# A minibinder against a PaaI family thioesterase

The binder covered a largely hydrophobic surface on a PaaI family thioesterase from Alphaproteobacteria. This surface comprised a stretch of loop and helix near the N-terminus, an adjoining strand and a second helix bearing aromatic side chains, with a few charged residues among them.

Target sequence: MNNSSQSAPPKIDVGKFLPIAIRENLGGAALSVDGDVAMLRYMPGEHLLNPVGIVFGGHIAGMIDDAAALITWFAGGKRPFATAQLSVNFLRAVKPGEALIAAAQLVGAGNRQAFVEVKLTREADGKPVATGSLVQTFTGDIRGDRTGEA

Starting binder, 63 residues: MKLTYDKAKSFAEDFVDRVEAAPEKTFDETANEVLDKMKAEGYSDIDLAELRIVFQMVWDALQ

Predicted complex (target, then binder):
Amino acid sequence: MNNSSQSAPPKIDVGKFLPIAIRENLGGAALSVDGDVAMLRYMPGEHLLNPVGIVFGGHIAGMIDDAAALITWFAGGKRPFATAQLSVNFLRAVKPGEALIAAAQLVGAGNRQAFVEVKLTREADGKPVATGSLVQTFTGDIRGDRTGEA
Amino acid sequence: MKLTYDKAKSFAEDFVDRVEAAPEKTFDETANEVLDKMKAEGYSDIDLAELRIVFQMVWDALQ
Repeated sequence: MNNSSQSAPPKIDVGKFLPIAIRENLGGAALSVDGDVAMLRYMPGEHLLNPVGIVFGGHIAGMIDDAAALITWFAGGKRPFATAQLSVNFLRAVKPGEALIAAAQLVGAGNRQAFVEVKLTREADGKPVATGSLVQTFTGDIRGDRTGEA
Repeated sequence: MKLTYDKAKSFAEDFVDRVEAAPEKTFDETANEVLDKMKAEGYSDIDLAELRIVFQMVWDALQ
């Protein structure tokens, strides 16, 4: 082997710019974006379980936040934003191997804020496992210049 | 085709390599080269749109 590990200077760490790692960590994939609704599927892995063997509620909230971000980006004018408020109702425990469907709906957007509602259901039987309501604040200038903390 | 973290990282690294190899090109010219490759490999339009955002952030960091 030549000295390939030392043949060029270190490149920028692109990993820090990859929000898709959050979705992958949650076992998620985007299914569709159609009008004001995004659909996503989550298959939670064992690393998401709490000590009693069900999916930790913080990760359920993360799925809701992730799903909302997808619809706000596509339907909210492709502007940078941050979640300002996240409210979650946990309706049913989620066991390992239970696939979930998120339906995230942009219910309104203005110059400063977006309002999103998310329903998370069990794929196998359609029963709701959680709901979410979000307010997101559009931040900064286009090109990623943010007014708040990064 | 499922966009994993490792695949997304590889496409973002390809984007950086292309920026460095042809600094006279615009963002759109360079980003579209990688996005067209992703489309040819079967990645969804949603994946392409999300990766374009990443490419823009990377581009801005390189300026």

All structures and changes in binding described here were computed, and none was measured experimentally. Each candidate was made from the working design, the best one up to that point, and compared with it. Mutations always refer to the binder.

## Helix 3 and the hydrophobic surface

The first candidate, I46->T, replaced an isoleucine that lay against target A30, S32, V33 and F74. It was predicted to be harmless, and the starting binder remained the working design. Threonine only grazed target A29, but the binder shifted, bringing its I53 and Q56 onto target F74 and its K2 into a salt bridge with target E24. These contacts may have offset those lost.

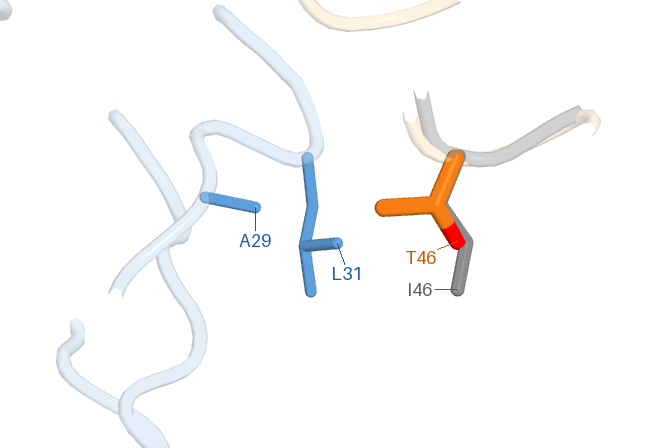
I46->T near target A29 and L31, with the old binder laid onto the new pose and the old side chain gray, the new one orange and target residues blue. In every panel, a dashed line is a polar contact in that particular model; only those that persist from model to model count as bonds in the text.

V58->M lengthened a side chain that touched target V14 and F17. The modelled interface was about as good as before, and the mutation was not kept. Methionine retained both partners and also reached target I12, so there appeared to be room for it but little reward for filling that room.

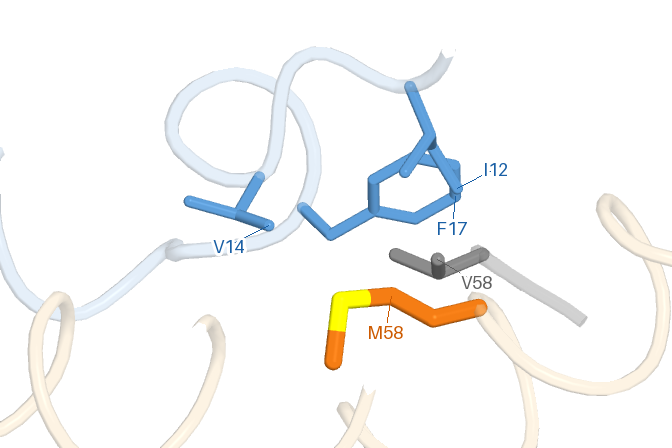
V58->M with target I12, V14 and F17.

M57->Q put a polar amide in place of a methionine resting on target F17. This was expected neither to help nor to hurt, and methionine stayed. Glutamine, similar in length, still lay against the ring, which may explain the tolerance, although binder V58 lost touch with target V14.

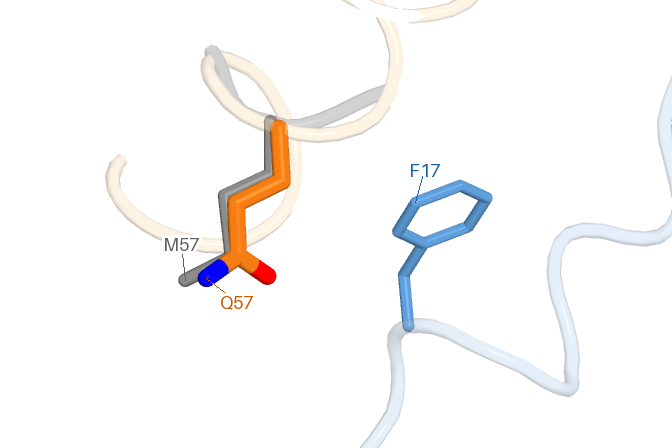
M57->Q beside target F17.

I46->V trimmed the isoleucine that contacted target A30, S32, V33 and F74. By the model, binding was about as likely as before, so the working design stood. Valine merely brushed target A29, A30 and L31. Together with the threonine result, this suggested that the isoleucine's packing was dispensable.

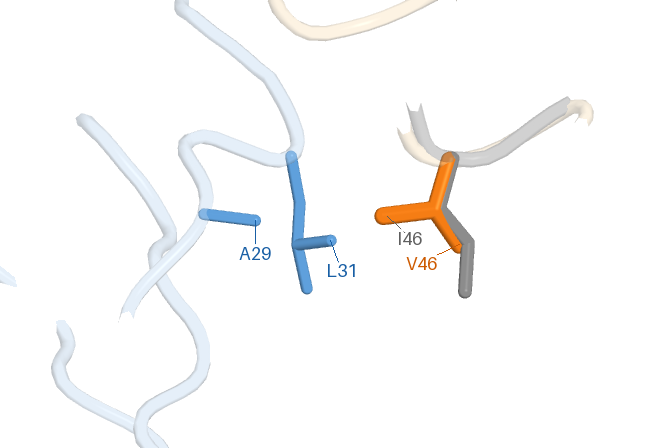
I46->V near target A29 and L31, with the old binder superimposed on the new pose.

A12->E + I53->R introduced charges where alanine had touched target V14 and isoleucine had touched target W73. The pair was predicted to be harmful and was dropped. The binder could not be placed reliably, leaving its new contacts unknown. Burying charge against hydrophobic residues was a plausible cost, but neither mutation could be blamed individually.

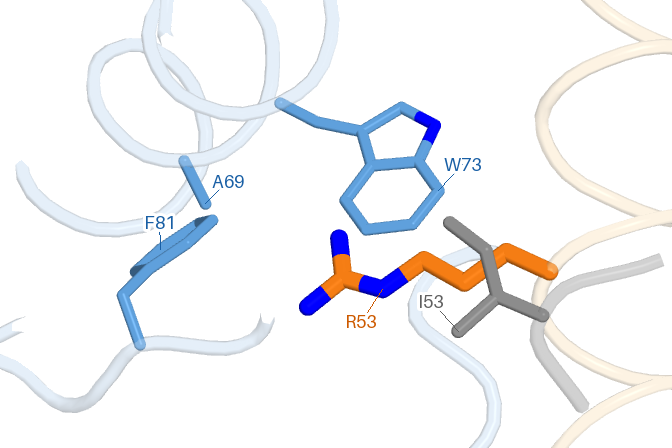
I53->R with target A69, W73 and F81.

## Around the target's N-terminal segment

E13->D shortened a helix 1 glutamate that leaned on target V14. No real gain or loss was predicted, and glutamate was retained. Aspartate kept the charge but scarcely reached the valine, implying that this contact contributed little.

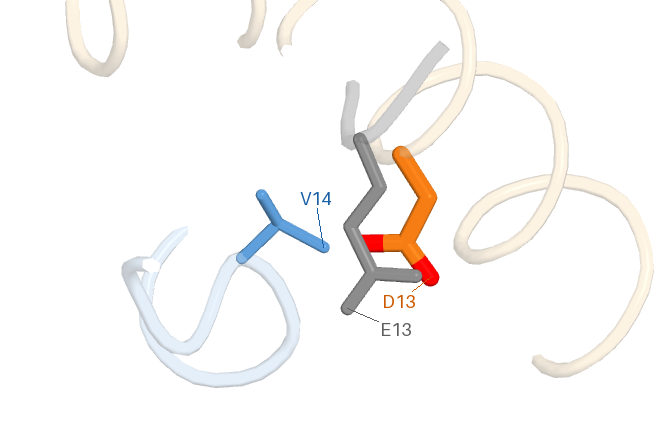
E13->D beside target V14.

E20->Y removed a glutamate that formed a salt bridge with target K11. The modelled interface held steady, and the candidate was set aside. Tyrosine settled against target P9 instead. Rings often pack well on proline, and this may have made up for the missing charge pair.

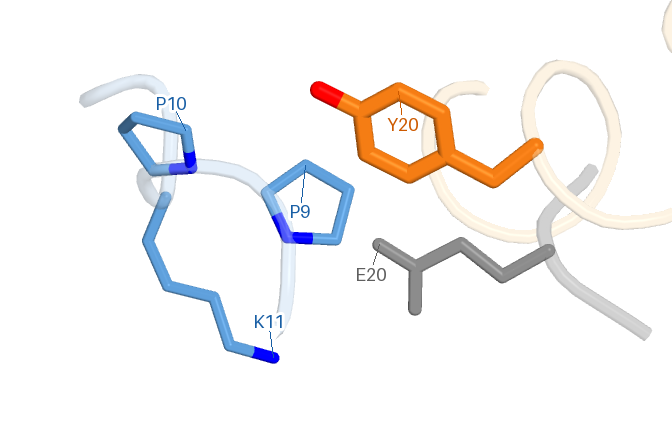
E20->Y with target P9, P10 and K11.

D36->E + A61->E changed a helix 2 aspartate with no consistent target contact and a helix 3 alanine touching target F17. The combination was predicted to be harmless but was not carried forward. Binder E36 still had no steady partner, while E61 lay along target I12 and F17. The binder shifted, gaining contacts with target A29, A30 and R41 and losing others with I20, A21 and E24, apparently an even trade.

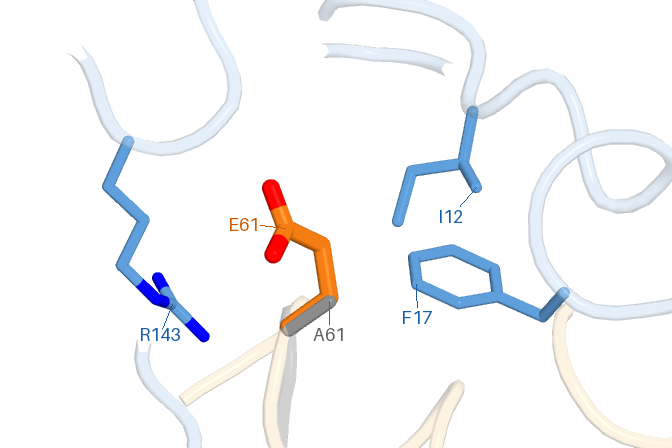
A61->E with target I12, F17 and R143, the old binder overlaid on the new pose.

K9->Q exchanged a helix 1 lysine, which rested on target L18, for a neutral amide. The modelled interface improved, and this candidate became the working design. Glutamine hydrogen-bonded to the target backbone at I12 and V14. As the binder moved, its Y5 left target L18, met V14 and formed a hydrogen bond with target D13. The new polar contacts probably helped to anchor helix 1 in this pose.

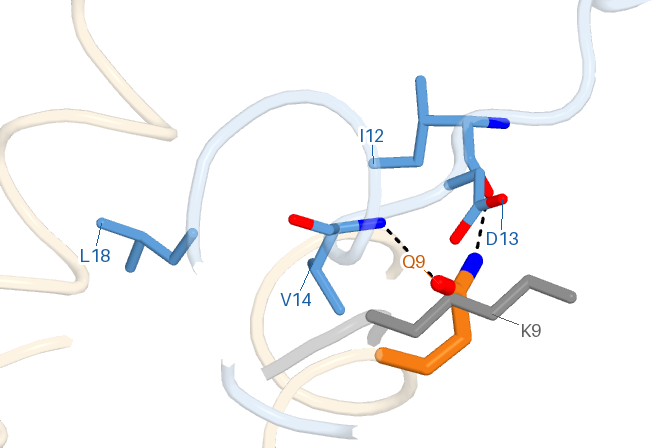
K9->Q with target I12, D13, V14 and L18.

## The target's strand and aromatic helix

E50->D shortened a helix 3 glutamate that touched target L18, L70 and F74 and paired with target R23. The mutation was expected to help and joined Q9 in the working design. In a shifted pose, aspartate kept the salt bridge, contacted target A29 and hydrogen-bonded to the backbone of target A30 through both its side chain and its own backbone. Binder I53 also reached A30. The shorter acid seemed to let helix 3 sit closer to the strand.

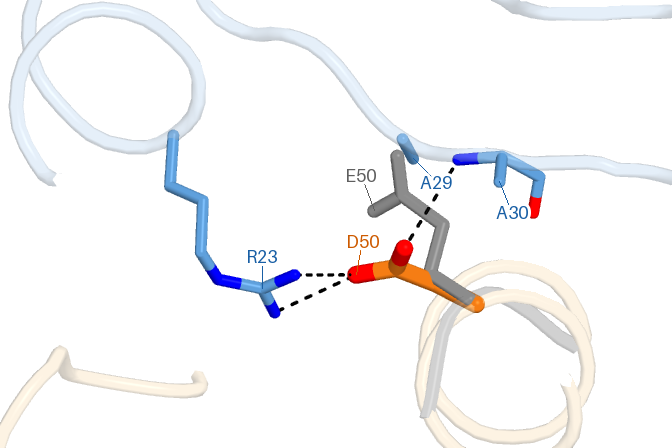
E50->D with target R23, A29 and A30, the old binder laid onto the new pose.

D60->Y replaced an aspartate that was salt-bridged to target K78. The candidate was no more or less likely to bind, by the model, and was not adopted. Tyrosine lay against target W73, F74 and K78, so aromatic packing presumably compensated for the lost charge pair.

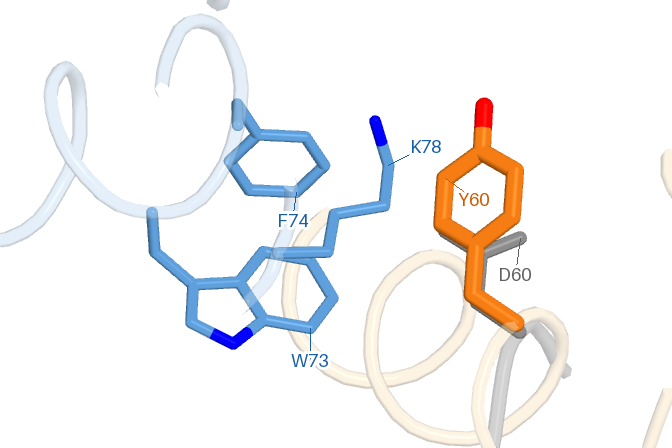
D60->Y with target W73, F74 and K78.

I53->E put an acid in place of an isoleucine nestled against target A30, S32 and F74. A large loss was predicted, and isoleucine stayed. Glutamate left that patch for a salt bridge with target K78, the pose changed, and binder D50 lost its backbone-to-backbone hydrogen bond with target A30. The charge pair was probably a poor substitute for hydrophobic packing that held helix 3 at the strand.

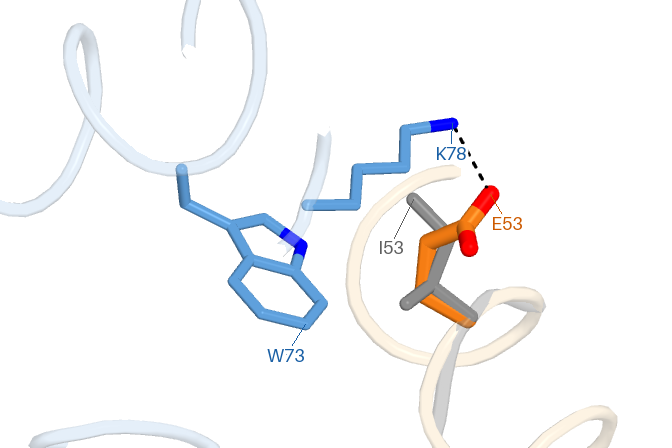
I53->E with target W73 and K78, the old binder superimposed on the new pose.

V54->L + D60->Y enlarged a valine touching target L18 and again replaced the aspartate paired with target K78. Together they were predicted to be helpful, and both entered the working design. Leucine reached target V14, as did binder Y5, while Y60 lay against target W73 and K78. Because D60->Y alone had made little difference, the gain probably depended on the longer leucine, either by itself or in concert with the tyrosine.

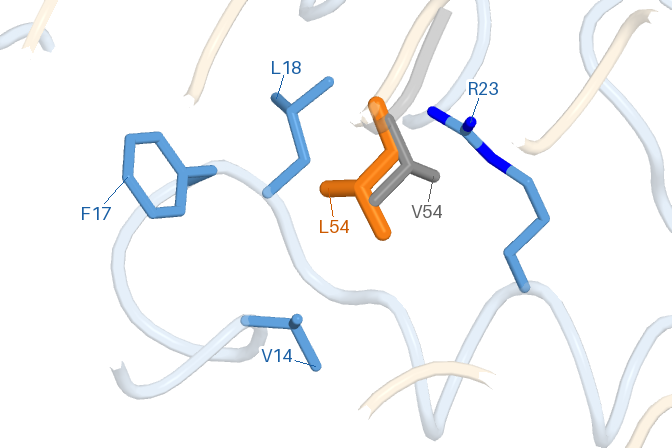
V54->L with target V14, F17, L18 and R23.

D50->E restored the longer acid where aspartate touched target A29 and hydrogen-bonded to the A30 backbone. The modelled interface deteriorated, so aspartate was kept. Glutamate preserved those contacts and made a salt bridge with target R23, which aspartate lacked at this stage, but binder Y5 lost its backbone hydrogen bond to target E24. The extra length may have disturbed the seating of helix 1.

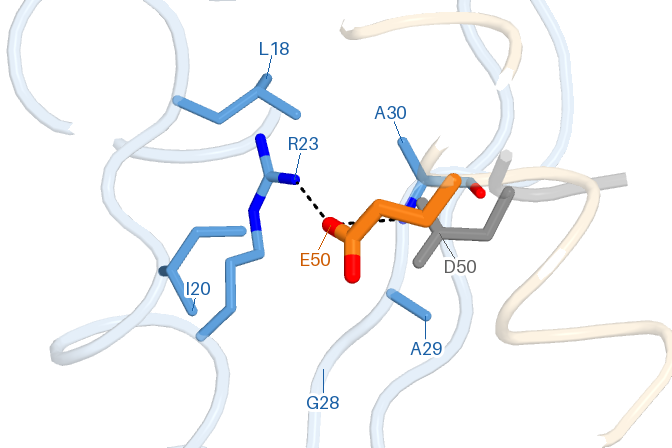
D50->E with target L18, I20, R23, G28, A29 and A30.

D50->G removed the same aspartate's side chain from its place beside target A29 and A30. This was expected to hurt badly and was rejected. Glycine retained only the bond between its backbone and that of target A30, and the bond from binder Y5 to target E24 was again lost. The missing side-chain contacts, along with glycine's tendency to destabilize helices, could account for the size of the loss.

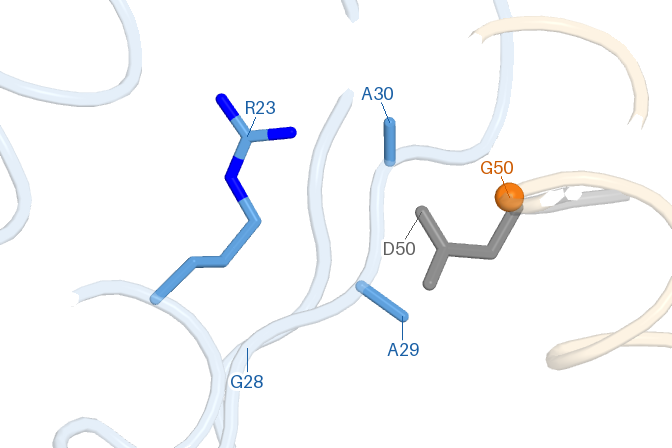
D50->G with target R23, G28, A29 and A30.

## The contact face of helix 1

E13->Q neutralized a glutamate that by then only skimmed target P10, K11 and I12. The predicted effect was negligible, and the working design was unchanged. Glutamine hydrogen-bonded to the backbone of target P10 and I12 and lay against K11. However, binder Y5 lost its hydrogen bond to target D13 and binder D17 its salt bridge with target K11, perhaps cancelling the benefit.

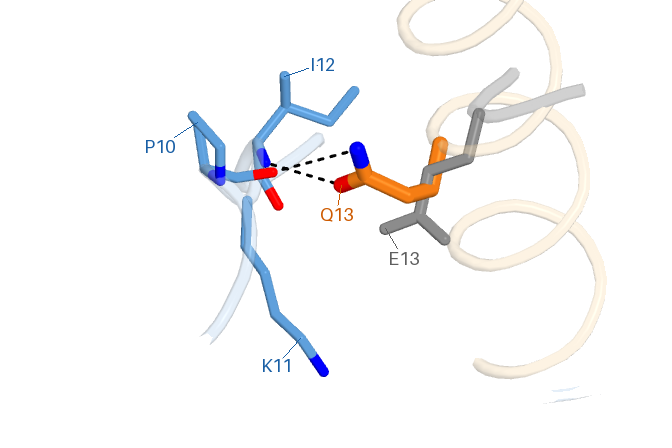
E13->Q with target P10, K11 and I12.

Q9->K brought back the original lysine, removing a glutamine that touched target V14 and bonded to the backbone of I12 and V14. By the model, the candidate was more likely to bind, and it became the working design. Lysine rested on target G15, binder A12 and E13 regained target V14, and binder I53 reached target V33. The preferred residue here seemed to depend on the rest of the interface, which had changed since glutamine was adopted, though the contacts did not fully explain the reversal.

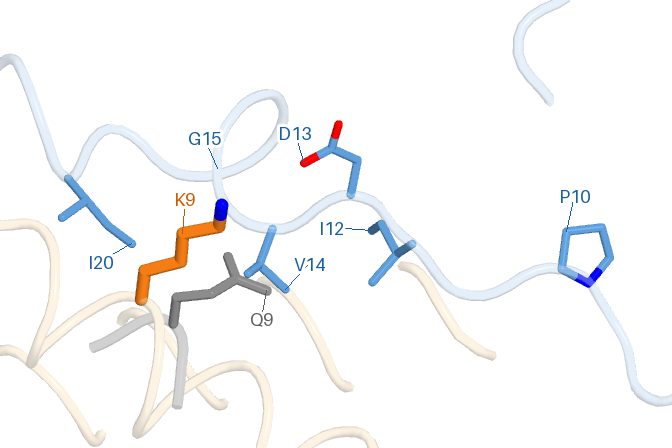
Q9->K with target P10, I12, D13, V14, G15 and I20.

A8->W placed a tryptophan where alanine touched target I20. The modelled interface deteriorated sharply, and alanine was retained. Tryptophan still contacted I20, but binder L54 and M57 lost target P19, and binder V58 lost target L18. The bulky ring probably acted as a wedge that lifted helix 3 from those residues.

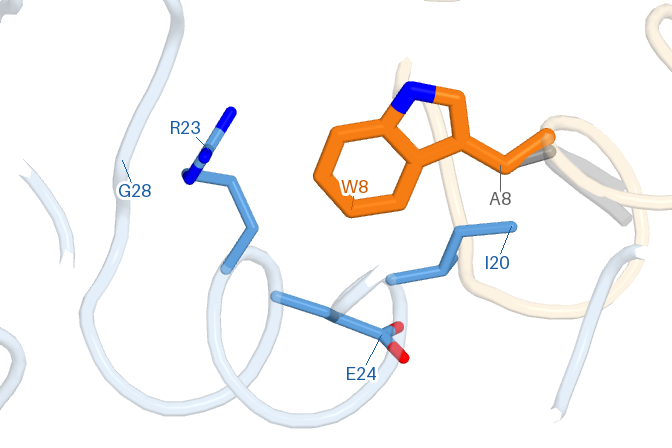
A8->W with target I20, R23, E24 and G28.

## The whole interface

The best design overall was the one produced by Q9->K. With position 9 back to lysine, it differed from the start by E50->D + V54->L + D60->Y. Its interface was modelled with confidence, and it was predicted to be far more likely to bind than the starting binder.

Final sequence: MKLTYDKAKSFAEDFVDRVEAAPEKTFDETANEVLDKMKAEGYSDIDLADLRILFQMVWYALQ

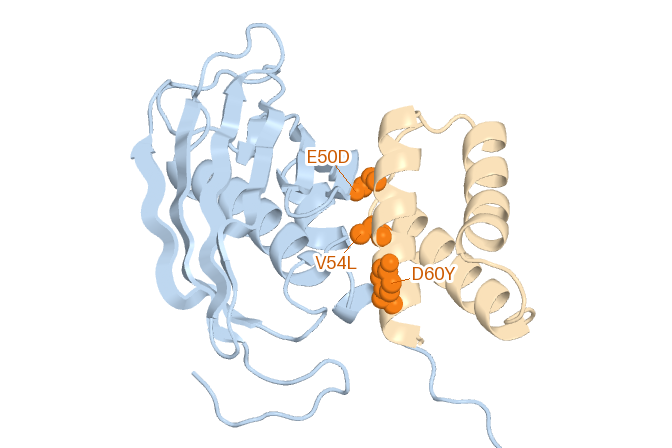
The final complex, with the target pale blue, the binder pale orange and the side chains that differ from the start shown as orange spheres.

The predictions favored a short acid at binder position 50, where aspartate bonded to the backbone of target A30 and paired with target R23. Beside it, they favored a hydrophobic face on helix 3. Binder I53 covered target A30 through V33 along with L70 and F74, L54 sat on target L18 and P19, and M57 spanned from those two residues to target W73 and F74. Binder Y60 met the same aromatics and target K78, although its only predicted gain came together with L54.

On helix 1, the favored design had a small residue at position 8 against target I20, with Y5 beside target I20, A21 and E24, and A12 on target V14. The choice between lysine and glutamine at position 9 depended on context. Binder positions 13, 20, 36, 46, 57, 58 and 61 tolerated the substitutions tried, mostly in the starting design. The predictions argued against bulk at position 8, charge at position 53, and lengthening or removing the side chain at position 50, even when the mutation added a salt bridge.